Reading the interface between a minibinder and a DUF4252 protein

The surface we are looking at belongs to a DUF4252 domain-containing protein from Flavobacterium. It is a broad, greasy patch, with beta strands supplying a floor of aromatic and aliphatic side chains, helices lining one side, and a few charged residues at the rim. A minibinder of 63 residues lays two helices across it. Every structure and outcome here is computed, and none rests on a binding measurement.

Here is the target: MKKLMVTLCLAFVAFTTQAQSFDKLEKSENVTKVMVNKSMFSFIGKMAHKEKMTAEDQKIMDFIGKITKFKMYTTTDSSLRSEMKSIAGKYRKSKEFEELLRVNDGGKEVEFLMKSGKNDEISELIMYVEGDGEQESVIFQLSLS

And here is the starting binder: MRERFRRRRKRLKRILKQVAFTLEVIADVFPLLDDDDDGDDAEEIKRVLQKMVRIFERILRKQ

Backbone model:
């Protein structure tokens, strides 16, 4: 049973891995990992059929309904914080990504990067929050259709 | 010129609001999906997500 579970996880990761920059974070035990798939976001977006929804709420639910994947990694380990910083740097230097903002929030660097798809729509969002000492570093990715 | 600046700022605010709300929804729903002894991980994940929401809210207030 354990070998079957491990085998399925490895095959799934190997088959579905598109951004190799996250591979070290995926394999580490010192990283807290979250993945939320398209099915959950589609369900949330369908809740837009609630009886009382403003036009603003509808736009937010439409946005959520377009999300195909959410991945988040967080760690306090200094080596993995450096890895996250390196990954964020690669996205920042990519010609495909636009820097929406880069601010210092309470001594922490916060970067928010966006890749546009067809029709000037958002296809990917990357957020990086720098940690130090005992504060977590966080990197997350939203993929949209 | 000032209109272009205002339009870009408005787009940024919209994107930040949409993402913050998304993170909030994930934080509220994720612990409900965790059905056993991994509740400690779910609570840590919720705490980090809520921290990210607070960062977004602070940025939005400055805009």
């Amino acid at each position: 049973m354990k070998k079957l579970m491990v085998t399925l996880c490895l095959a799934f990761v190997a088959f579905t891995t598109q951004a190799q920059s996250f591979d070290k974070l995926e394999k580490s035990e010192n990283v807290t990992k979250v993945m939320v798939n398209k099915s959950m976001f589609s369900f949330i977006g369908k809740m837009a059929h609630k009886e009382k929804m403003t036009a603003e709420d509808q736009k937010i639910m439409d946005f959520i309904g377009k999300i195909t994947k959410f991945k988040m990694y967080t760690t306090t380990d200094s080596s993995l914080r450096s890895e996250m910083k390196s990954i964020a740097g690669k996205y920042r230097k990519s010609k495909e990504f636009e820097e929406l903002l880069r601010v210092n929030d309470g001594g922490k660097e916060v970067e928010f990067l966006m890749k546009s798809g067809k029709n000037d729509e958002i296809s990917e969002l990357i957020m990086y929050v720098e940690g130090d000492g005992e504060q977590e570093s966080v990197i997350f990715q939203l993929s949209l259709s | 010129m000032r209109e272009r600046f205002r339009r870009r700022r408005k787009r940024l605010k919209r994107i930040l609001k949409q993402v913050a709300f998304t993170l909030e929804v994930i934080a509220d729903v994720f612990p409900l999906l965790d059905d056993d002894d991994d509740g400690d991980d779910a609570e840590e994940i919720k705490r980090v997500l809520q921290k990210m929401v607070r960062i977004f809210e602070r940025i939005l207030r400055k805009q």

The binder's first helix runs from the target's strands over to its helices, while the second lies mainly along the strands. Swaps are always in the binder, and we compare each mutant with the reference, meaning the best design so far.

We begin with I45Y, and predicted binding goes down against the reference. In the binder's second helix, I45 rests against the target's strand residues T32 and V34. With tyrosine there, the complex can no longer be modelled with confidence, so we have no new contacts to read. A plausible inference is that a long ring with a polar tip fits badly where a compact, branched side chain sat. We keep isoleucine.

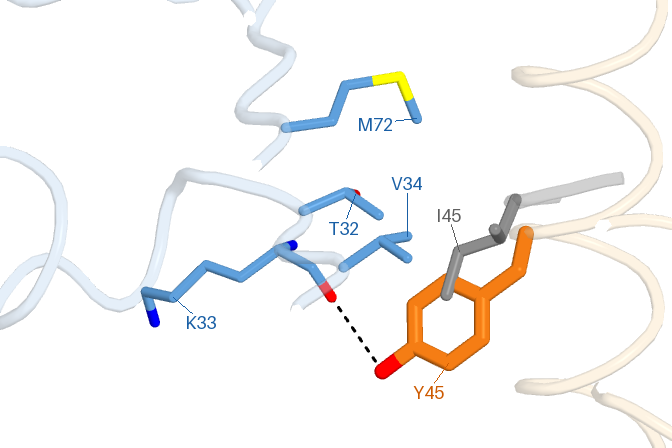
I45Y beside the target's T32, K33, V34 and M72, with the old side chain in gray, the new one in orange and target residues in blue. In every panel, a dashed line is a polar contact in that particular model; the description keeps to bonds found in a majority of the models.

The pair E44Q and L49E likely disfavors complex formation, and by a wide margin. In the reference, the binder's E44 hydrogen-bonds to the target's T32, and its L49 lies against the target's M72. The mutant has no reliable placement. Glutamine can still form hydrogen bonds, whereas glutamate at 49 brings a charge to a hydrophobic contact, so I suspect L49E, although the pair cannot prove it. Both swaps are dropped.

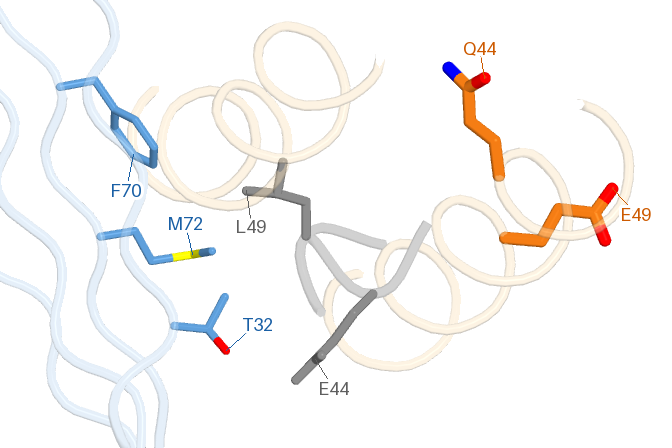
E44Q and L49E, laid onto the earlier design's pose, with the target's T32, F70 and M72.

Following V25I, predicted affinity is maintained. This position in the first helix faces the target's helical side, and valine and isoleucine both touch the target's I44. The extra carbon finds no new partner, which may be why so little changes. The reference stays as it is.

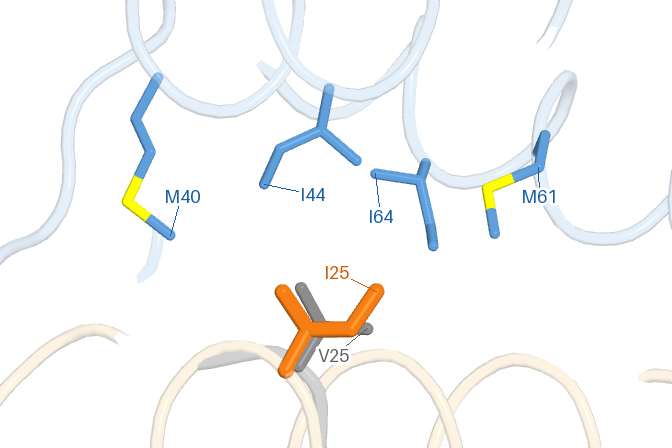
V25I with the target's M40, I44, M61 and I64.

Now put Q18F and F30W together on the binder, and modelled binding falls. Both lie in the first helix, Q18 against the target's F63 and F30 against its V34. Each swap adds aromatic bulk, and the resulting pose is too uncertain to interpret. Crowding at either site could be responsible, and we take neither swap forward.

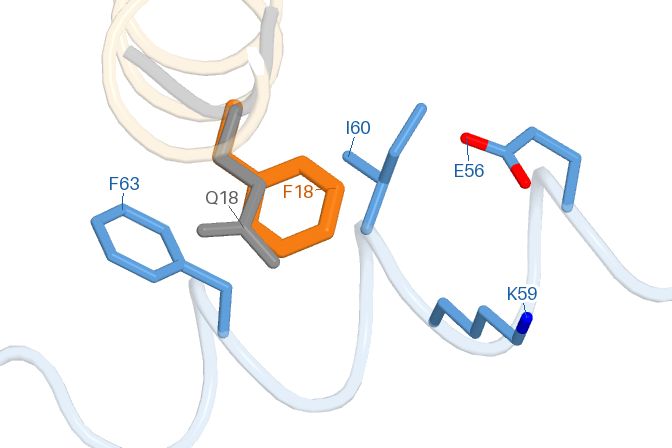
Q18F with the target's E56, K59, I60 and F63.

V19K is predicted to disfavor complex formation strongly. The binder's V19 points from the first helix toward F140 in the target's floor, and with lysine no trustworthy arrangement emerges. This is a single swap, so we can assign the loss. The likely reason is that a long, charged side chain must give up its water to enter a nonpolar site. Valine stays.

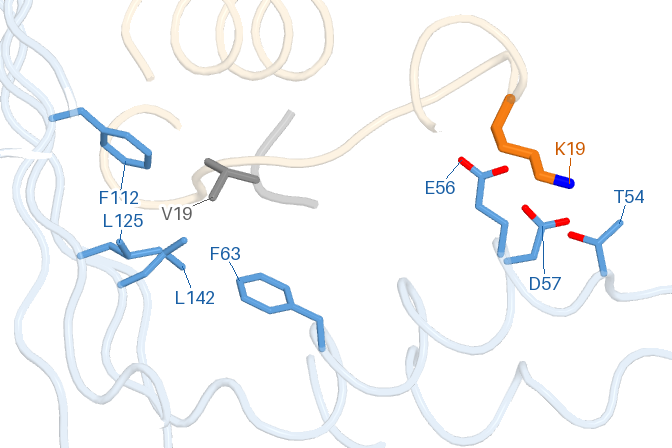
V19K, laid onto the earlier design's pose, with the target's T54, E56, D57, F63, F112, L125 and L142.

With I26V and R58I, computed affinity decreases. The binder's I26, in the first helix, nestles against the target's F41 and F70, while R58, in the second, forms a salt bridge with the target's D105. Valine shortens the one side chain and isoleucine removes the other's charge. The mutant cannot be placed dependably, and either change might account for that, so the reference stands.

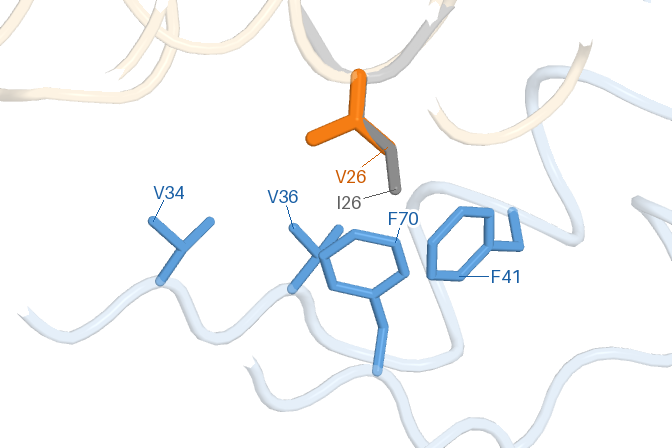
I26V with the target's V34, V36, F41 and F70.

Next comes R47M, with predicted binding flat against the reference. Arginine here reaches from the second helix to form a salt bridge with E136 in a target loop. Methionine makes no lasting contact, and the binder's K51 also loses its hydrogen bond to the target's Q135. These links seem to contribute little, perhaps because water competes well for polar groups at the rim. We leave the arginine in place.

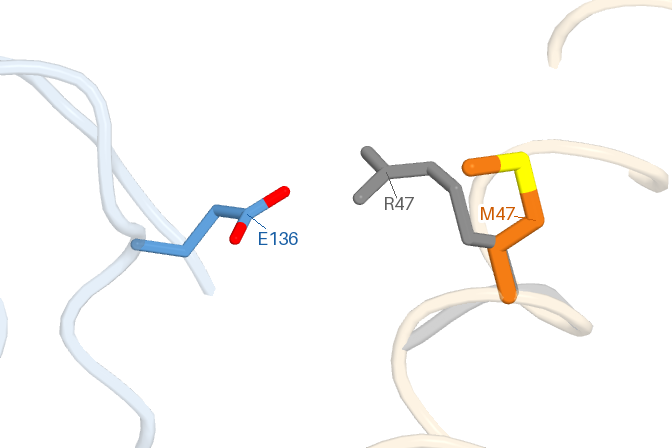
R47M with the target's E136.

D34A likely leaves complex formation unaffected. The binder's D34 sits in the loop between its helices, and neither aspartate nor alanine engages the target in any persistent way. That fits a position away from the interface, and the swap is not adopted.

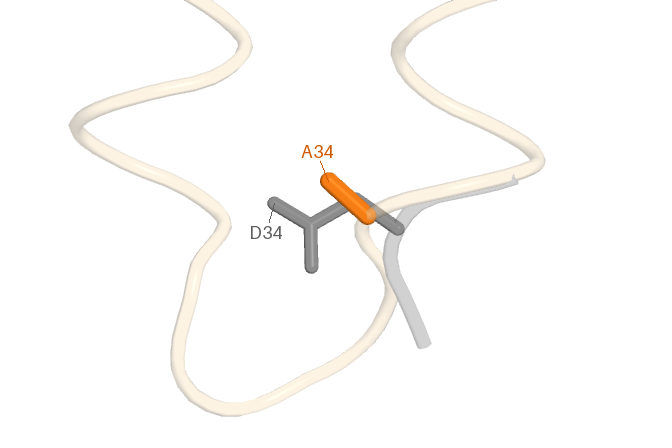
D34A, with no target residue near enough to be drawn.

After V29F and K62R, predicted affinity increases. At 29, in the first helix, valine touched the target's M40, and phenylalanine keeps that partner while offering a broader face. Near the binder's C terminus, K62 had no regular partner, and arginine now forms a salt bridge with the target's D105. Better hydrophobic coverage and the new charge pair are both reasonable explanations, and we cannot separate them. This mutant becomes the reference.

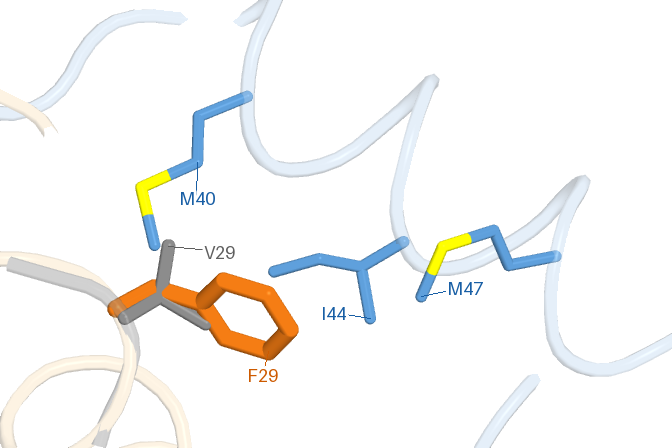
V29F with the target's M40, I44 and M47.

On that background we try L32M, and computed binding goes up. The position is at the end of the binder's first helix, where neither leucine nor methionine holds a consistent contact with the target in this comparison. The contacts therefore do not explain the gain. We carry the methionine forward in the new reference.

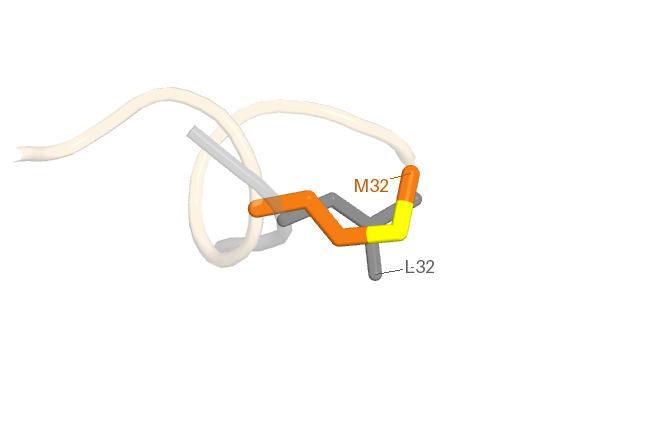
L32M, with no target residue close enough to appear.

Together, M52F and I55H likely disfavor complex formation, and heavily. Both sit in the second helix, over the strands. Phenylalanine keeps methionine's contacts with the target's V129 and V138, but histidine gives up isoleucine's hold on the target's V110 and V129 and meets D105 instead. Elsewhere, the binder's V19, V48 and L49 lose touch with the target's L142, V138 and F70, respectively. I read this as rigid rings, one of them polar, unsettling the fit along the floor, without knowing which matters more. We discard both.

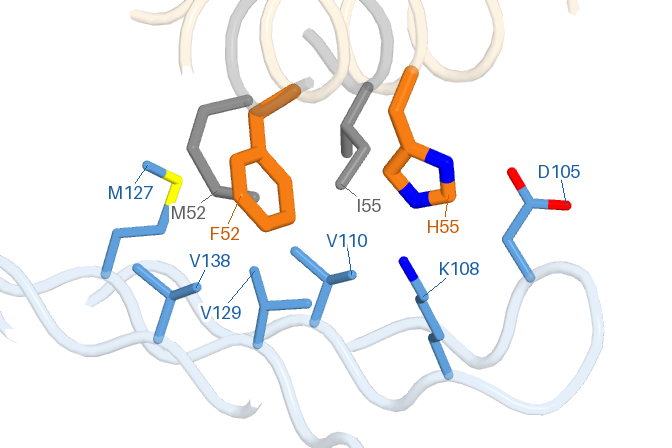
M52F and I55H with the target's D105, K108, V110, M127, V129 and V138.

Following L12Q and L23N, modelled affinity decreases sharply. In the binder's first helix, L12 covers the target's L100 and L101, and L23 lies against its F70 and F140. The mutant settles into no credible pose. Both swaps present amides to side chains that cannot hydrogen-bond with them, which probably explains the loss, though we cannot divide it between the sites. The leucines remain.

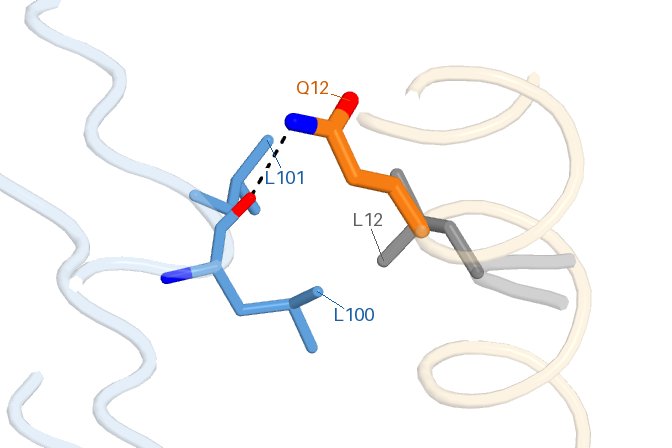
L12Q with the target's L100 and L101.

With F21L and I26L on the binder, predicted binding is far down. F21, in the first helix, spans the target's I60, M61 and I64, and leucine retains only I60. At 26, leucine keeps the target's F41 and F70 and adds V36. The rest of the interface shifts too. The binder's T22, F29 and M52 pick up the target's I64, M47 and M72, while the binder's I15, L16 and Q18 lose the target's L100, L101 and I60. Perhaps the altered branching at 26 reseats the helix, but neither swap is isolated. The reference is unchanged.

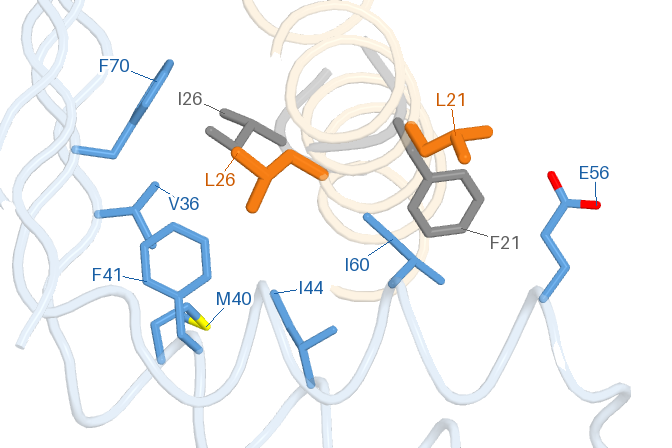
I26L and F21L with the target's V36, M40, F41, I44, E56, I60 and F70.

V25L likely favors complex formation. Leucine preserves the contact that the binder's valine made with the target's I44 and also reaches the target's A48. Recall that isoleucine, with the same atoms, found no additional partner and made no real difference, albeit on an earlier background. Leucine branches farther from the backbone, so the advantage plausibly comes from where its bulk sits. This is our new reference.

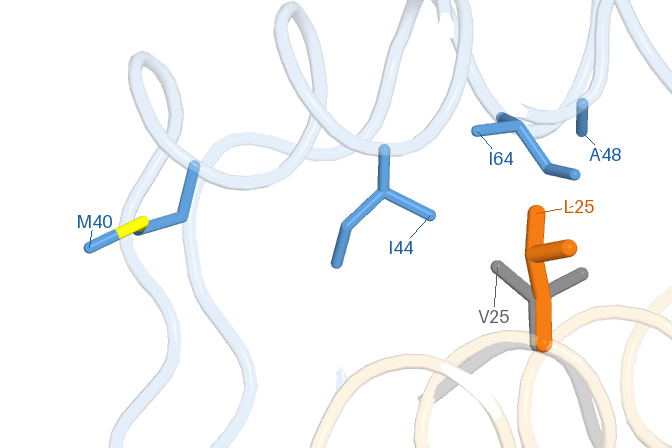
V25L with the target's M40, I44, A48 and I64.

After F21G and F56I, computed affinity increases. Glycine at 21 only grazes the target's I60, giving up M61 and I64. In the second helix, isoleucine at 56 keeps the target's F112 and M127 but loses F140. Meanwhile the binder's T22 gains the target's I64 and its F29 gains A48, although its I15 loses the target's F112. Removing bulk may let the helices settle differently, but the contacts do not clearly explain the gain. We do learn that a ring at 21 is dispensable in this setting, so its loss alone is an unconvincing account of the F21L and I26L result. Both swaps enter the reference.

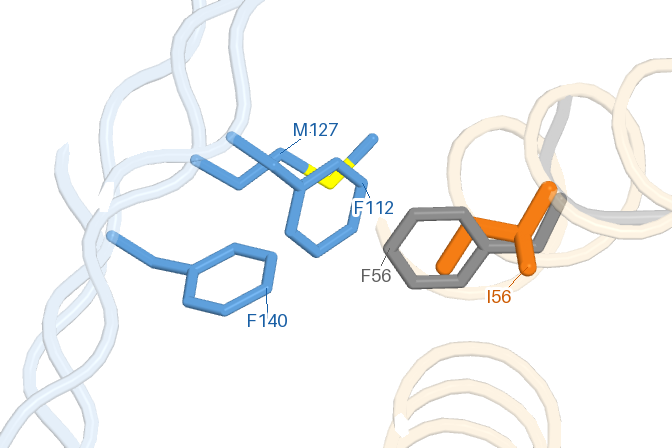
F56I with the target's F112, M127 and F140.

Now take E44H and M52L, which leave predicted binding flat. The binder's E44 by this point only brushes the target's T32 and T74, and histidine instead leans on the target's E136 and hydrogen-bonds to it. Leucine at 52 keeps the target's M127, V129 and V138 and adds F140. In exchange, the binder's V19 loses F140, and its R47 and K51 lose their salt bridges to E136. Gains and losses may simply cancel, and we keep the reference.

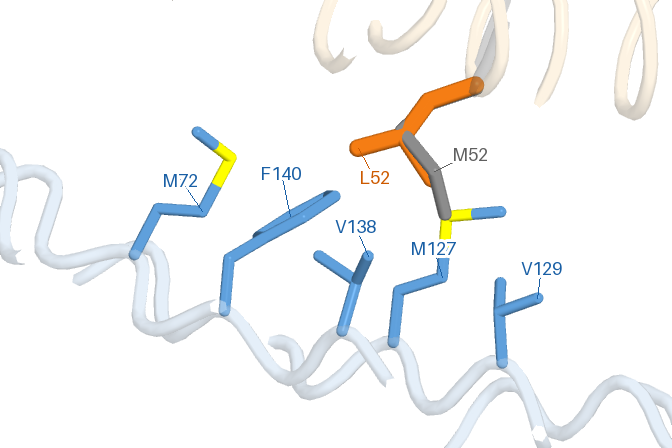
M52L with the target's M72, M127, V129, V138 and F140.

R47Q with K51H likely leaves complex formation unaffected. Both original side chains, on the second helix, form salt bridges with the target's E136. Glutamine finds no stable partner, while histidine rests against the target's Q135 and hydrogen-bonds to it. The binder's L25 and M52 gain the target's M61 and F140, and its L49 loses F70. As with R47M, the charge pairing at this loop appears expendable. Neither swap is retained.

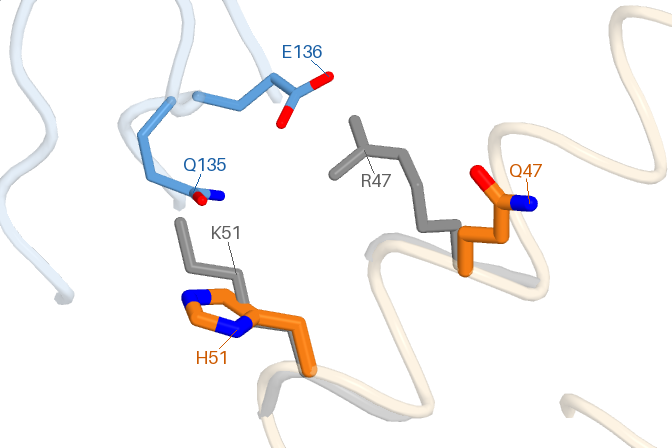
K51H and R47Q with the target's Q135 and E136.

The best design overall is therefore the reference we now hold, carrying F21G, L25 in place of valine, V29F, L32M, F56I and K62R: MRERFRRRRKRLKRILKQVAGTLELIADFFPMLDDDDDGDDAEEIKRVLQKMVRIIERILRRQ

Its predicted binding is far better than the starting design's, and its interface is modelled with confidence. In this complex the binder's M32 does touch the target's F43, and its F29 lies against the target's I44, M47 and A48. The salt bridge from the binder's R62 is no longer evident, while R58 still pairs with the target's D105.

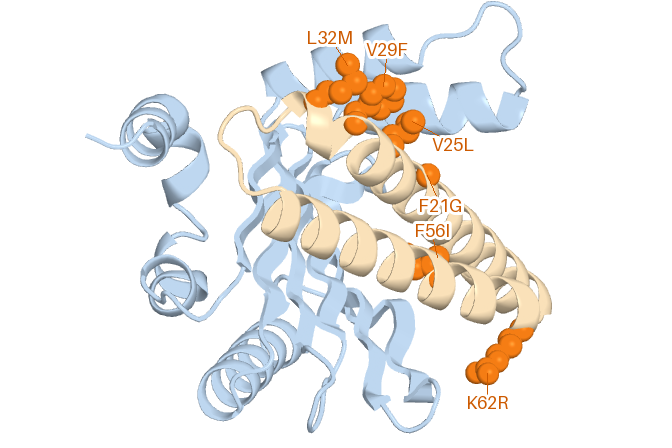
The whole final complex, with the target in pale blue, the binder in pale orange and the side chains that differ from the start as orange spheres.

So what does this target want? The predictions favor a continuous hydrophobic face over its strands. On the binder, that means a small nonpolar residue at 19, a compact branched one at 45, leucines at 12, 23 and 49, isoleucines at 26 and 55, and methionine or perhaps leucine at 52. Most of those preferences come from paired swaps and are correspondingly less certain. Toward the target's helices, the predictions favor leucine at 25 and methionine at 32. Phenylalanine at 29 is favored in company with arginine at 62, as is glycine at 21 with isoleucine at 56.

At the rim, the computed results are fairly indifferent to salt bridges with the target's E136, while a basic residue facing its D105 seems worth keeping. What they argue against is putting charges or amides on the hydrophobic face, or adding large rings where smaller side chains already fit the floor.